The surface that this nanobody covered on Protein LURP-one-related 7, from Arabidopsis thaliana, was assembled from several strands, their adjoining loops and part of a helix. It combined leucine and phenylalanine side chains with many lysines and arginines.

Target sequence: MADSETPYHPDPEDLRRIPVDLFASKKLPGLSSGDLGFADSSEHLVFILRKSSSSLKSLLDSSGVPLFSISRLHNGVWELHKGDVEKRKDLVLTVKRTSKRFSKTESEVSFAGESSENLVIKGVPFQKSCTIYSQDSIVAQTSLMYKLRQIYVGRSKFRLTIFPGSIDHSLVVAMVAIFLQG

Starting binder sequence: ELQLVESGGGLVQAGGSLTVSCAASGRTFDDYAIAWSRQAPGKERELVAGITNGGATYYADTVRGRFTISRDNAKNTLYLQMNSLKPEDTAMYYCAADQMAGVWYGDFDYWGQGTQVTVSG

Backbone model:
């Protein structure tokens, strides 16, 4: 039976032991107009966020393979499903705004299935400010690239730092994408 | 192909109120984060207020409590209700839009031509 948290299982999870930076931008090599790309420090695309319709977006891998579909319900709750927008599979998580005071927003992430600890996202979407918490620990955080990283990685809209932990990087990117859209 | 046209500007006395509007031509207005920016003569452009496609709002400190941004997706229209106007609110007011929420430093893909608001007194 699979053991999702055992360190003995060989998998591509070595990157979870050190922080990983992704750089979000609408202008990257190989990125189509209208897409938002998340690239590594060498500007190689890792994830692509693409609009599918007015209420649906896709998170794709670097090869353009759909990983998740992102949809907003009429009640303002966001859903993340595995797979293509055309053939959605299992519900993975929901994101619901729980607080808004002027520009500051808080949202709660609930994973599908039995009682799991929820995540909290806090920030100011219009300022690309987003921090994801698991209880008191930071899972991921955005930062302003122009002022912090201009010399090293060229001009990107923002940097997303994903700290070591058990949450898959594609899920973190999906949660950030949802939160920054409101 | 998204086009933005502002209207509703004009001359108003200090302490007064004014609503400016931004009409959009396009079928996907509700997919955009939309904002009001303003520029007074000799000054840099300032992001005044914004609203994401999910409804999260932003207000500059200089207008907090006095201005209210709202959108009516059925009418493809963005509004800025401005109350308690001051002479320093005098500026050209621009509507701006971007498909990705969280635009900063005025990095919007689409801009309108602007509507002038002048506050006397």
């Amino acid at each position: 039976m699979a053991d999702s948290e055992t360190p003995y299982h060989p998998d591509p999870e070595d990157l979870r032991r050190i922080p990983v930076d992704l750089f979000a931008s609408k202008k990257l090599p190989g990125l189509s107009s209208g897409d938002l790309g998340f690239a590594d420090s060498s500007e190689h695309l890792v994830f692509i966020l693409r609009k599918s319709s007015s209420s649906l977006k896709s998170l794709l891998d670097s090869s353009g393979v759909p990983l998740f579909s992102i949809s907003r319900l009429h009640n303002g709750v966001w859903e993340l499903h595995k797979g293509d927008v055309e053939k959605r599979k299992d519900l993975v998580l929901t994101v619901k705004r729980t607080s808004k005071r002027f520009s500051k927003t808080e949202s709660e992430v609930s994973f599908a299935g039995e009682s799991s600890e929820n995540l909290v996202i806090k920030g100011v979407p219009f300022q690309k400010s987003c921090t994801i918490y698991s209880q008191d620990s930071i899972v991921a955080q955005t930062s302003l690239m122009y002022k912090l990283r201009q010399i090293y990685v060229g001009r990107s809209k923002f940097r997303l730092t994903i700290f070591p932990g058990s949450i898959d990087h594609s899920l973190v990117v999906a949660m950030v994408a949802i939160f920054l859209q409101g | 192909e998204l086009q933005l046209v502002e209207s509703g500007g004009g001359l108003v006395q200090a302490g007064g109120s004014l609503t400016v509007s931004c009409a959009a031509s396009g079928r996907t207005f509700d997919d955009y984060a939309i904002a009001w920016s303003r520029q007074a003569p000799g000054k840099e452009r300032e992001l005044v207020a914004g609203i994401t496609n999910g409804g999260a709002t932003y207000y500059a400190d200089t207008v907090r409590g006095r201005f209210t941004i709202s959108r009516d997706n059925a009418k493809n229209t963005l509004y800025l209700q401005m109350n308690s106007l001051k002479p320093e609110d005098t500026a050209m007011y621009y509507c701006a839009a971007d498909q990705m929420a969280g635009v900063w430093y005025g990095d919007f893909d689409y801009w309108g031509q602007g509507t002038q608001v002048t506050v006397s007194g």

Every structure here was computed, and every judgment of binding came from those predicted interfaces, not from measurement. Residues are numbered sequentially along each chain, not by an antibody scheme.

In the starting model, binder residues A35, L47, T52, Y58 and F108 gathered around target F126, while CDR2 formed hydrogen bonds, largely through its backbone. Binder D31 paired with target K51, and binder D98 and D109 with target K26. Each candidate was made from, and compared with, the best design up to that point, called the working design.

The first candidate carried A101F in CDR3, where the alanine lay against the target's helical residues L180 and Q181. With this substitution, the binder was predicted to hold the target more avidly, and the candidate became the working design. The phenylalanine kept both contacts and also reached target L36, L49 and A177. Its ring probably filled hydrophobic space between strands and helix that a methyl group had left empty.

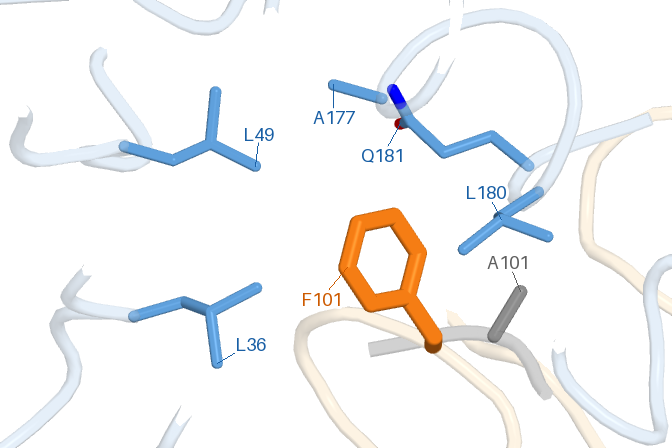
A101F is shown with the old side chain in gray, the new one in orange, and target L36, L49, A177, L180 and Q181 in blue. Each close-up shows one of several predicted models, with close polar atoms joined by dashes; the description keeps to bonds found in a majority of the models.

The substitution G50S altered a CDR2 glycine that only grazed target F126. Versus the working design, this candidate was probably a far weaker binder, and it was set aside. No reliable pose emerged, so the serine's contacts were unknown. There may have been too little room beside F126 for even a small side chain.

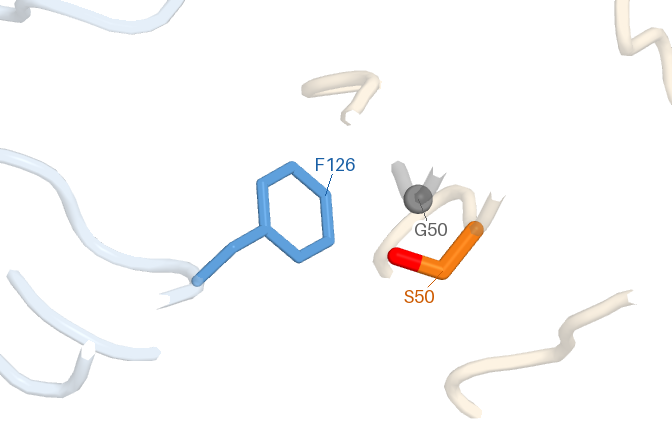
G50S is shown beside target F126.

Also in CDR2, A56D replaced an alanine that rested on target P125. The computed verdict was strongly detrimental, and the alanine was retained. The model could not place this binder with confidence. A plausible cause was the cost of pressing a larger, charged group into a close nonpolar contact.

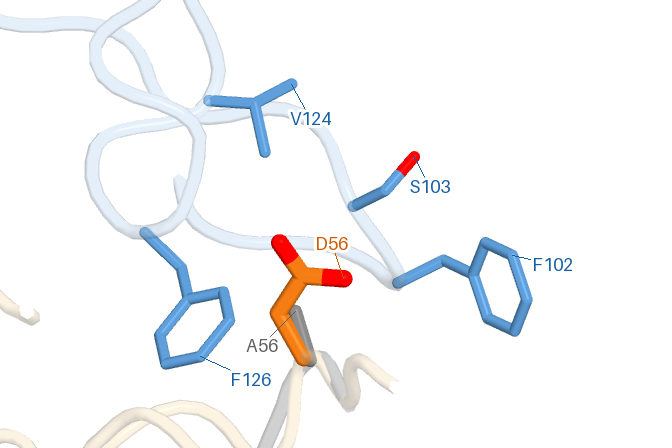
A56D is shown near target F102, S103, V124 and F126, with the old binder laid onto the new pose.

In CDR3, M100A shortened a methionine that touched target L36, L49 and K57. It seemed from the prediction that this candidate bound about as strongly as the working design, which stayed unchanged. The alanine merely brushed target K51, L180 and Q181. Binder D31 traded its salt bridge to K51 for a backbone hydrogen bond, and binder G54 gained one to target R72. Either the methionine contributed little, or such adjustments offset its loss.

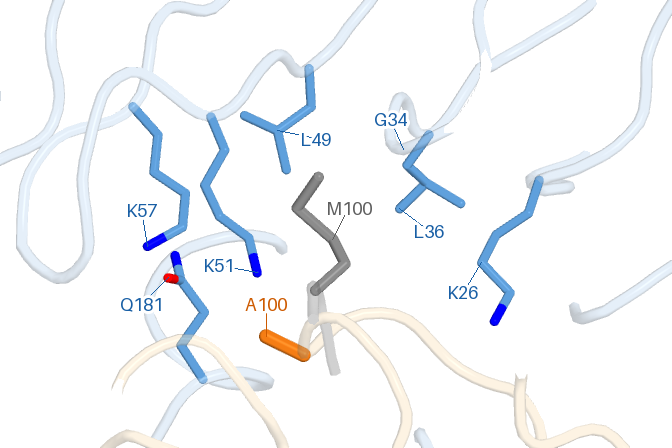
M100A is shown among target K26, G34, L36, L49, K51, K57 and Q181.

The A56W candidate put tryptophan in place of the alanine against target P125. Under this substitution, predicted binding was far worse, and the alanine again stayed. The pose was too uncertain to interpret. Since an acid and an aromatic residue both fared badly here, limited space was a likelier common explanation than charge.

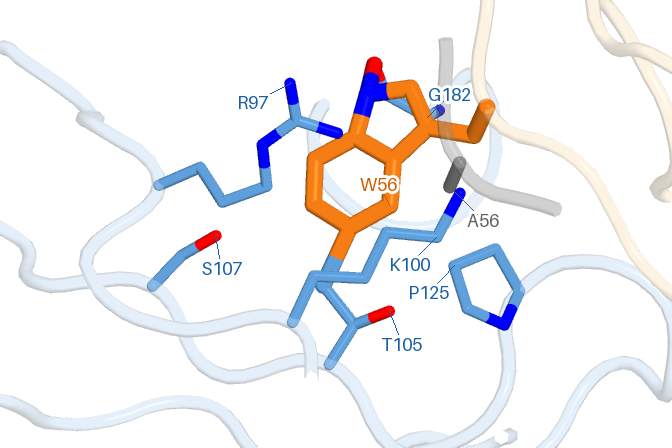
A56W is shown with target R97, K100, T105, S107, P125 and G182.

Next, M100Y gave an aromatic ring to the position where methionine met target L36, L49 and K57. With tyrosine, the binder was expected to bind much as before, and the substitution was not carried forward. The ring kept those contacts and added target G34 and D35, with hydrogen bonds to the target backbone at G34 and K51. Binder F101 lost contact with L49, however, which may have cancelled the gain.

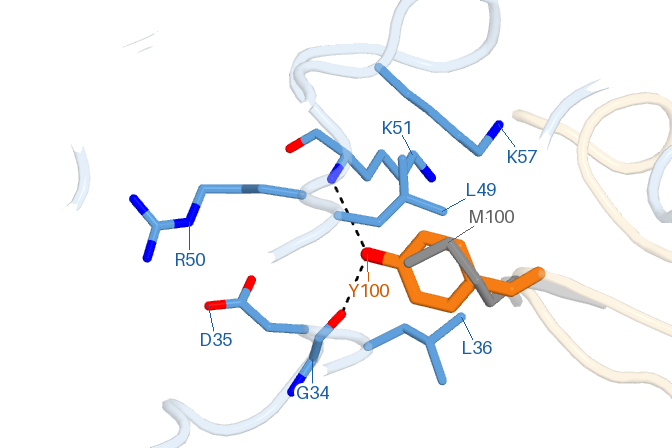
M100Y is shown with target G34, D35, L36, L49, R50, K51 and K57.

The substitution M100W exchanged the same methionine, still against target L36, L49 and K57, for tryptophan. Versus the working design, this candidate was predicted to be the stronger binder, and it took over that role. The indole retained the old contacts, spread onto target K26, D35, R50 and K51, and hydrogen-bonded to the backbone of target G34. Binder D31 and Q99 gained backbone hydrogen bonds to K51, and binder F101 reached target F158. Because alanine, methionine and tyrosine had been roughly equivalent, the benefit probably came from the indole's broader fit, not simply from the G34 bond that tyrosine also made.

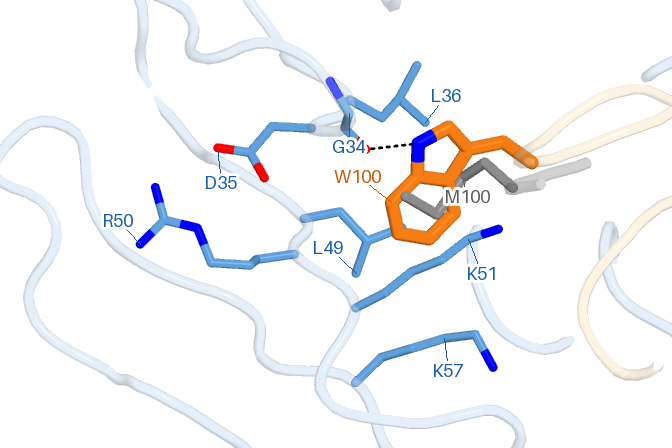
M100W is shown with target G34, D35, L36, L49, R50, K51 and K57.

In F101R, arginine replaced the ring that now lay among target L36, F158, A177, L180 and Q181. The modelled effect was severely detrimental, so phenylalanine was kept. The pose shifted, and binder A35 lost contact with target F126. The arginine hydrogen-bonded to target Q181 and the backbone of S54, but sat close to target K51 and K57. Lost hydrophobic packing and repulsion between positive charges probably both contributed.

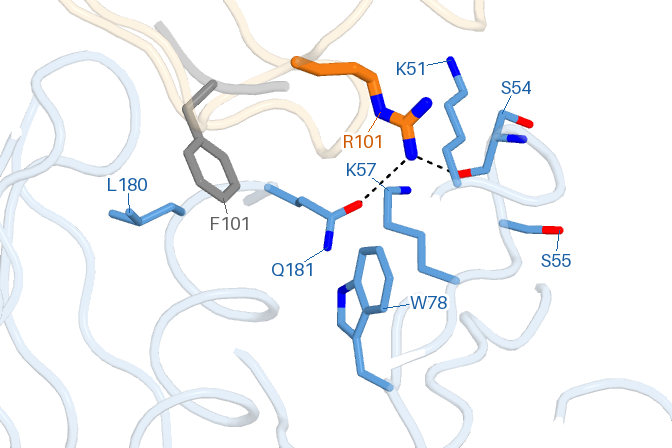
F101R is shown with target K51, S54, S55, K57, W78, L180 and Q181.

Further along CDR3, Y105K replaced a tyrosine that leaned on target I151. This candidate appeared in the prediction to bind about as well as the working design, and it was not adopted. The lysine found no lasting partner, while binder N53 picked up contact with target Q181, and binder Q99 with target G34. The tyrosine's contact was apparently dispensable in this background.

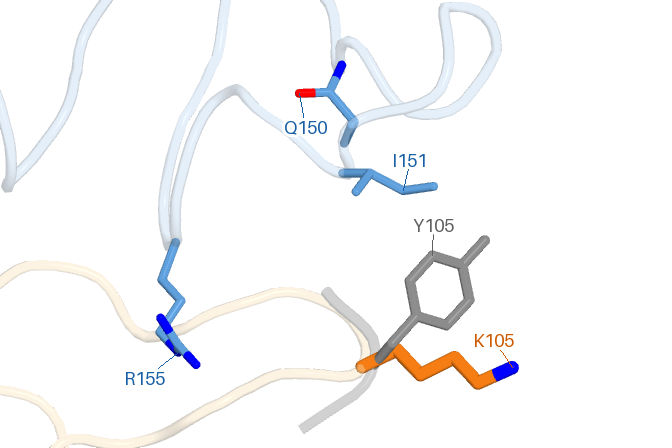
Y105K is shown near target Q150, I151 and R155.

The F101W candidate enlarged the ring that touched target L36, F158, A177, L180 and Q181. Under this substitution, computed binding was worse, and phenylalanine remained. The tryptophan kept all those partners and added target F38 and L49. Its neighbours, however, lost contacts: binder W100 with target K26, binder G102 with target K128, and binder W104 with target L144. The larger ring may have fitted only by disturbing the rest of the loop.

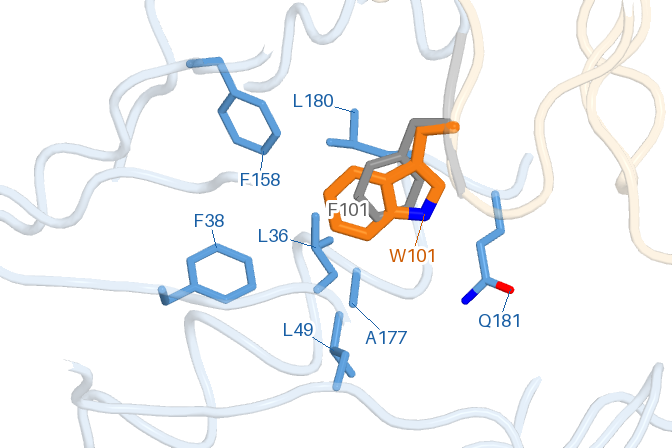
F101W is shown among target L36, F38, L49, F158, A177, L180 and Q181.

The substitution V103E changed a CDR3 valine that made only glancing contact with target F126 and K128. With glutamate, the binder was predicted to bind more avidly, and this became the working design. The backbone of E103 hydrogen-bonded to K128, replacing a bond from binder G102, and binder W104 left target L144 while gaining target A24, S25 and K26. An acid may have suited these lysine-rich surroundings, although it formed no salt bridge, and the resettling of W104 may also have helped.

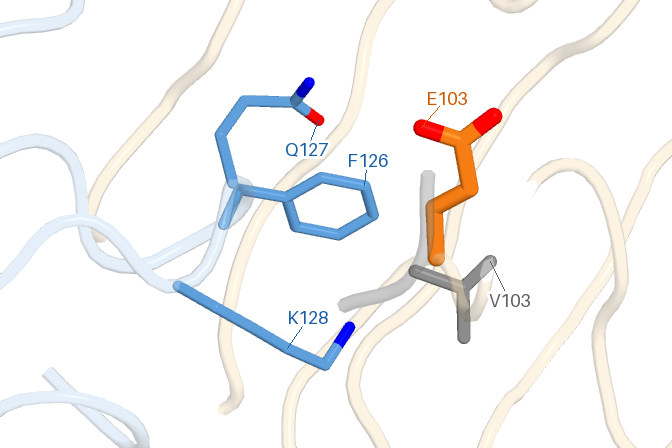
V103E is shown beside target F126, Q127 and K128.

In CDR1, D30Y replaced an aspartate that scarcely reached target S54. Versus the working design, this candidate was computed to be the weaker binder, and it was dropped. The tyrosine lay against target S54 and S55 and hydrogen-bonded to both. Meanwhile binder E103 lost its bond to target K128, and binder W104 lost target A24 and S25. The local gains perhaps came at the expense of more valuable CDR3 contacts.

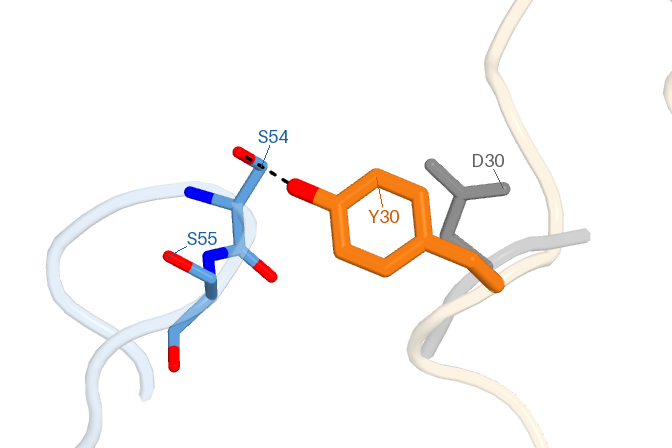
D30Y is shown beside target S54 and S55.

The E103Y candidate exchanged the glutamate whose backbone bonded to target K128. The predicted verdict was detrimental, and glutamate was retained. Tyrosine preserved that bond and added both packing and a backbone hydrogen bond with target F126. However, binder W100 lost target D35, and binder Y105 lost its bond to target M145 and its contact with target S156. As glutamate outranked both valine and tyrosine, its charge or its influence on the loop probably mattered more than the backbone bond alone.

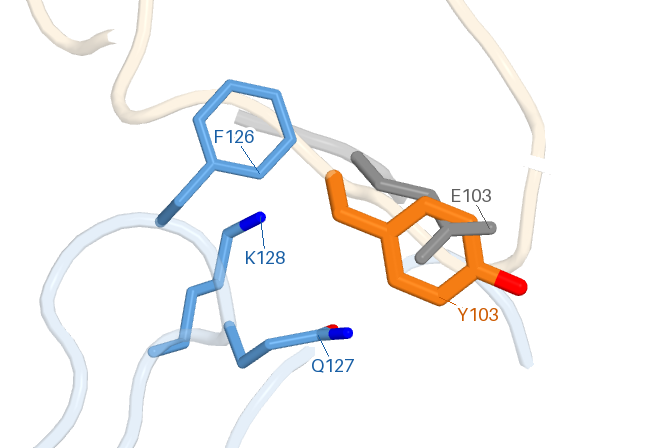
E103Y is shown beside target F126, Q127 and K128.

In CDR2, T57H replaced a threonine that hydrogen-bonded to the backbone of target F102. It seemed from the model that this candidate bound about as strongly as the working design, which was left as it was. The histidine only skimmed target F102 and S103, but binder N53 gained a hydrogen bond to target Q181, and binder G54 switched its backbone bond from target R97 to R72. These changes may have balanced out.

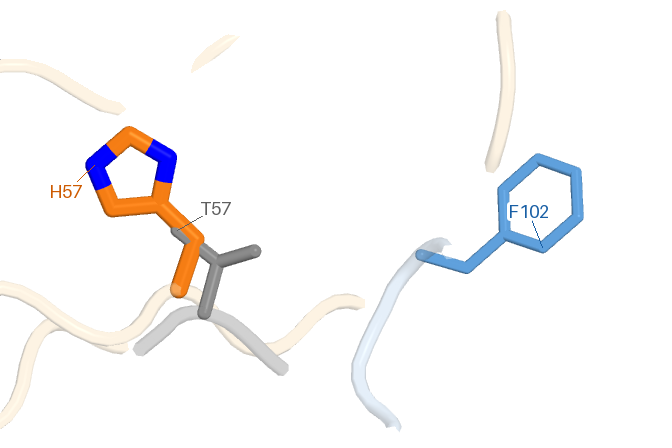
T57H is shown beside target F102.

The best design overall was M100W+F101 with glutamate at position 103, that is, M100W+A101F+V103E relative to the start. It was predicted to bind far better than the starting design, and its interface was modelled with confidence.

Final binder sequence: ELQLVESGGGLVQAGGSLTVSCAASGRTFDDYAIAWSRQAPGKERELVAGITNGGATYYADTVRGRFTISRDNAKNTLYLQMNSLKPEDTAMYYCAADQWFGEWYGDFDYWGQGTQVTVSG

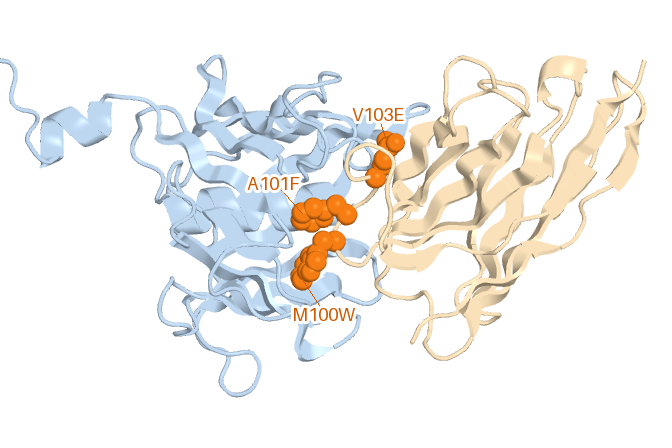
The whole final complex is shown with the target in pale blue, the binder in pale orange, and the side chains that differ from the start as orange spheres.

Against this target, the predictions favored a pair of aromatic residues in CDR3: tryptophan at binder position 100, spread across target L36, L49 and the nearby lysines, and phenylalanine at 101, between target L36, F158 and the helix. They also favored glutamate at binder position 103, near target K128. The modelled interface further rested on binder W104, on salt bridges from binder D31, D98 and D109, and on the cluster around target F126, although no candidate replaced those residues. Binder positions 57 and 105 each tolerated the one alternative tried.

The predictions favored keeping binder G50 and A56 small, and disfavored arginine or tryptophan at binder position 101 and tyrosine at 30 or 103. Extra contacts at a substituted residue were not enough by themselves, so each side chain was best judged by its effect on the whole interface.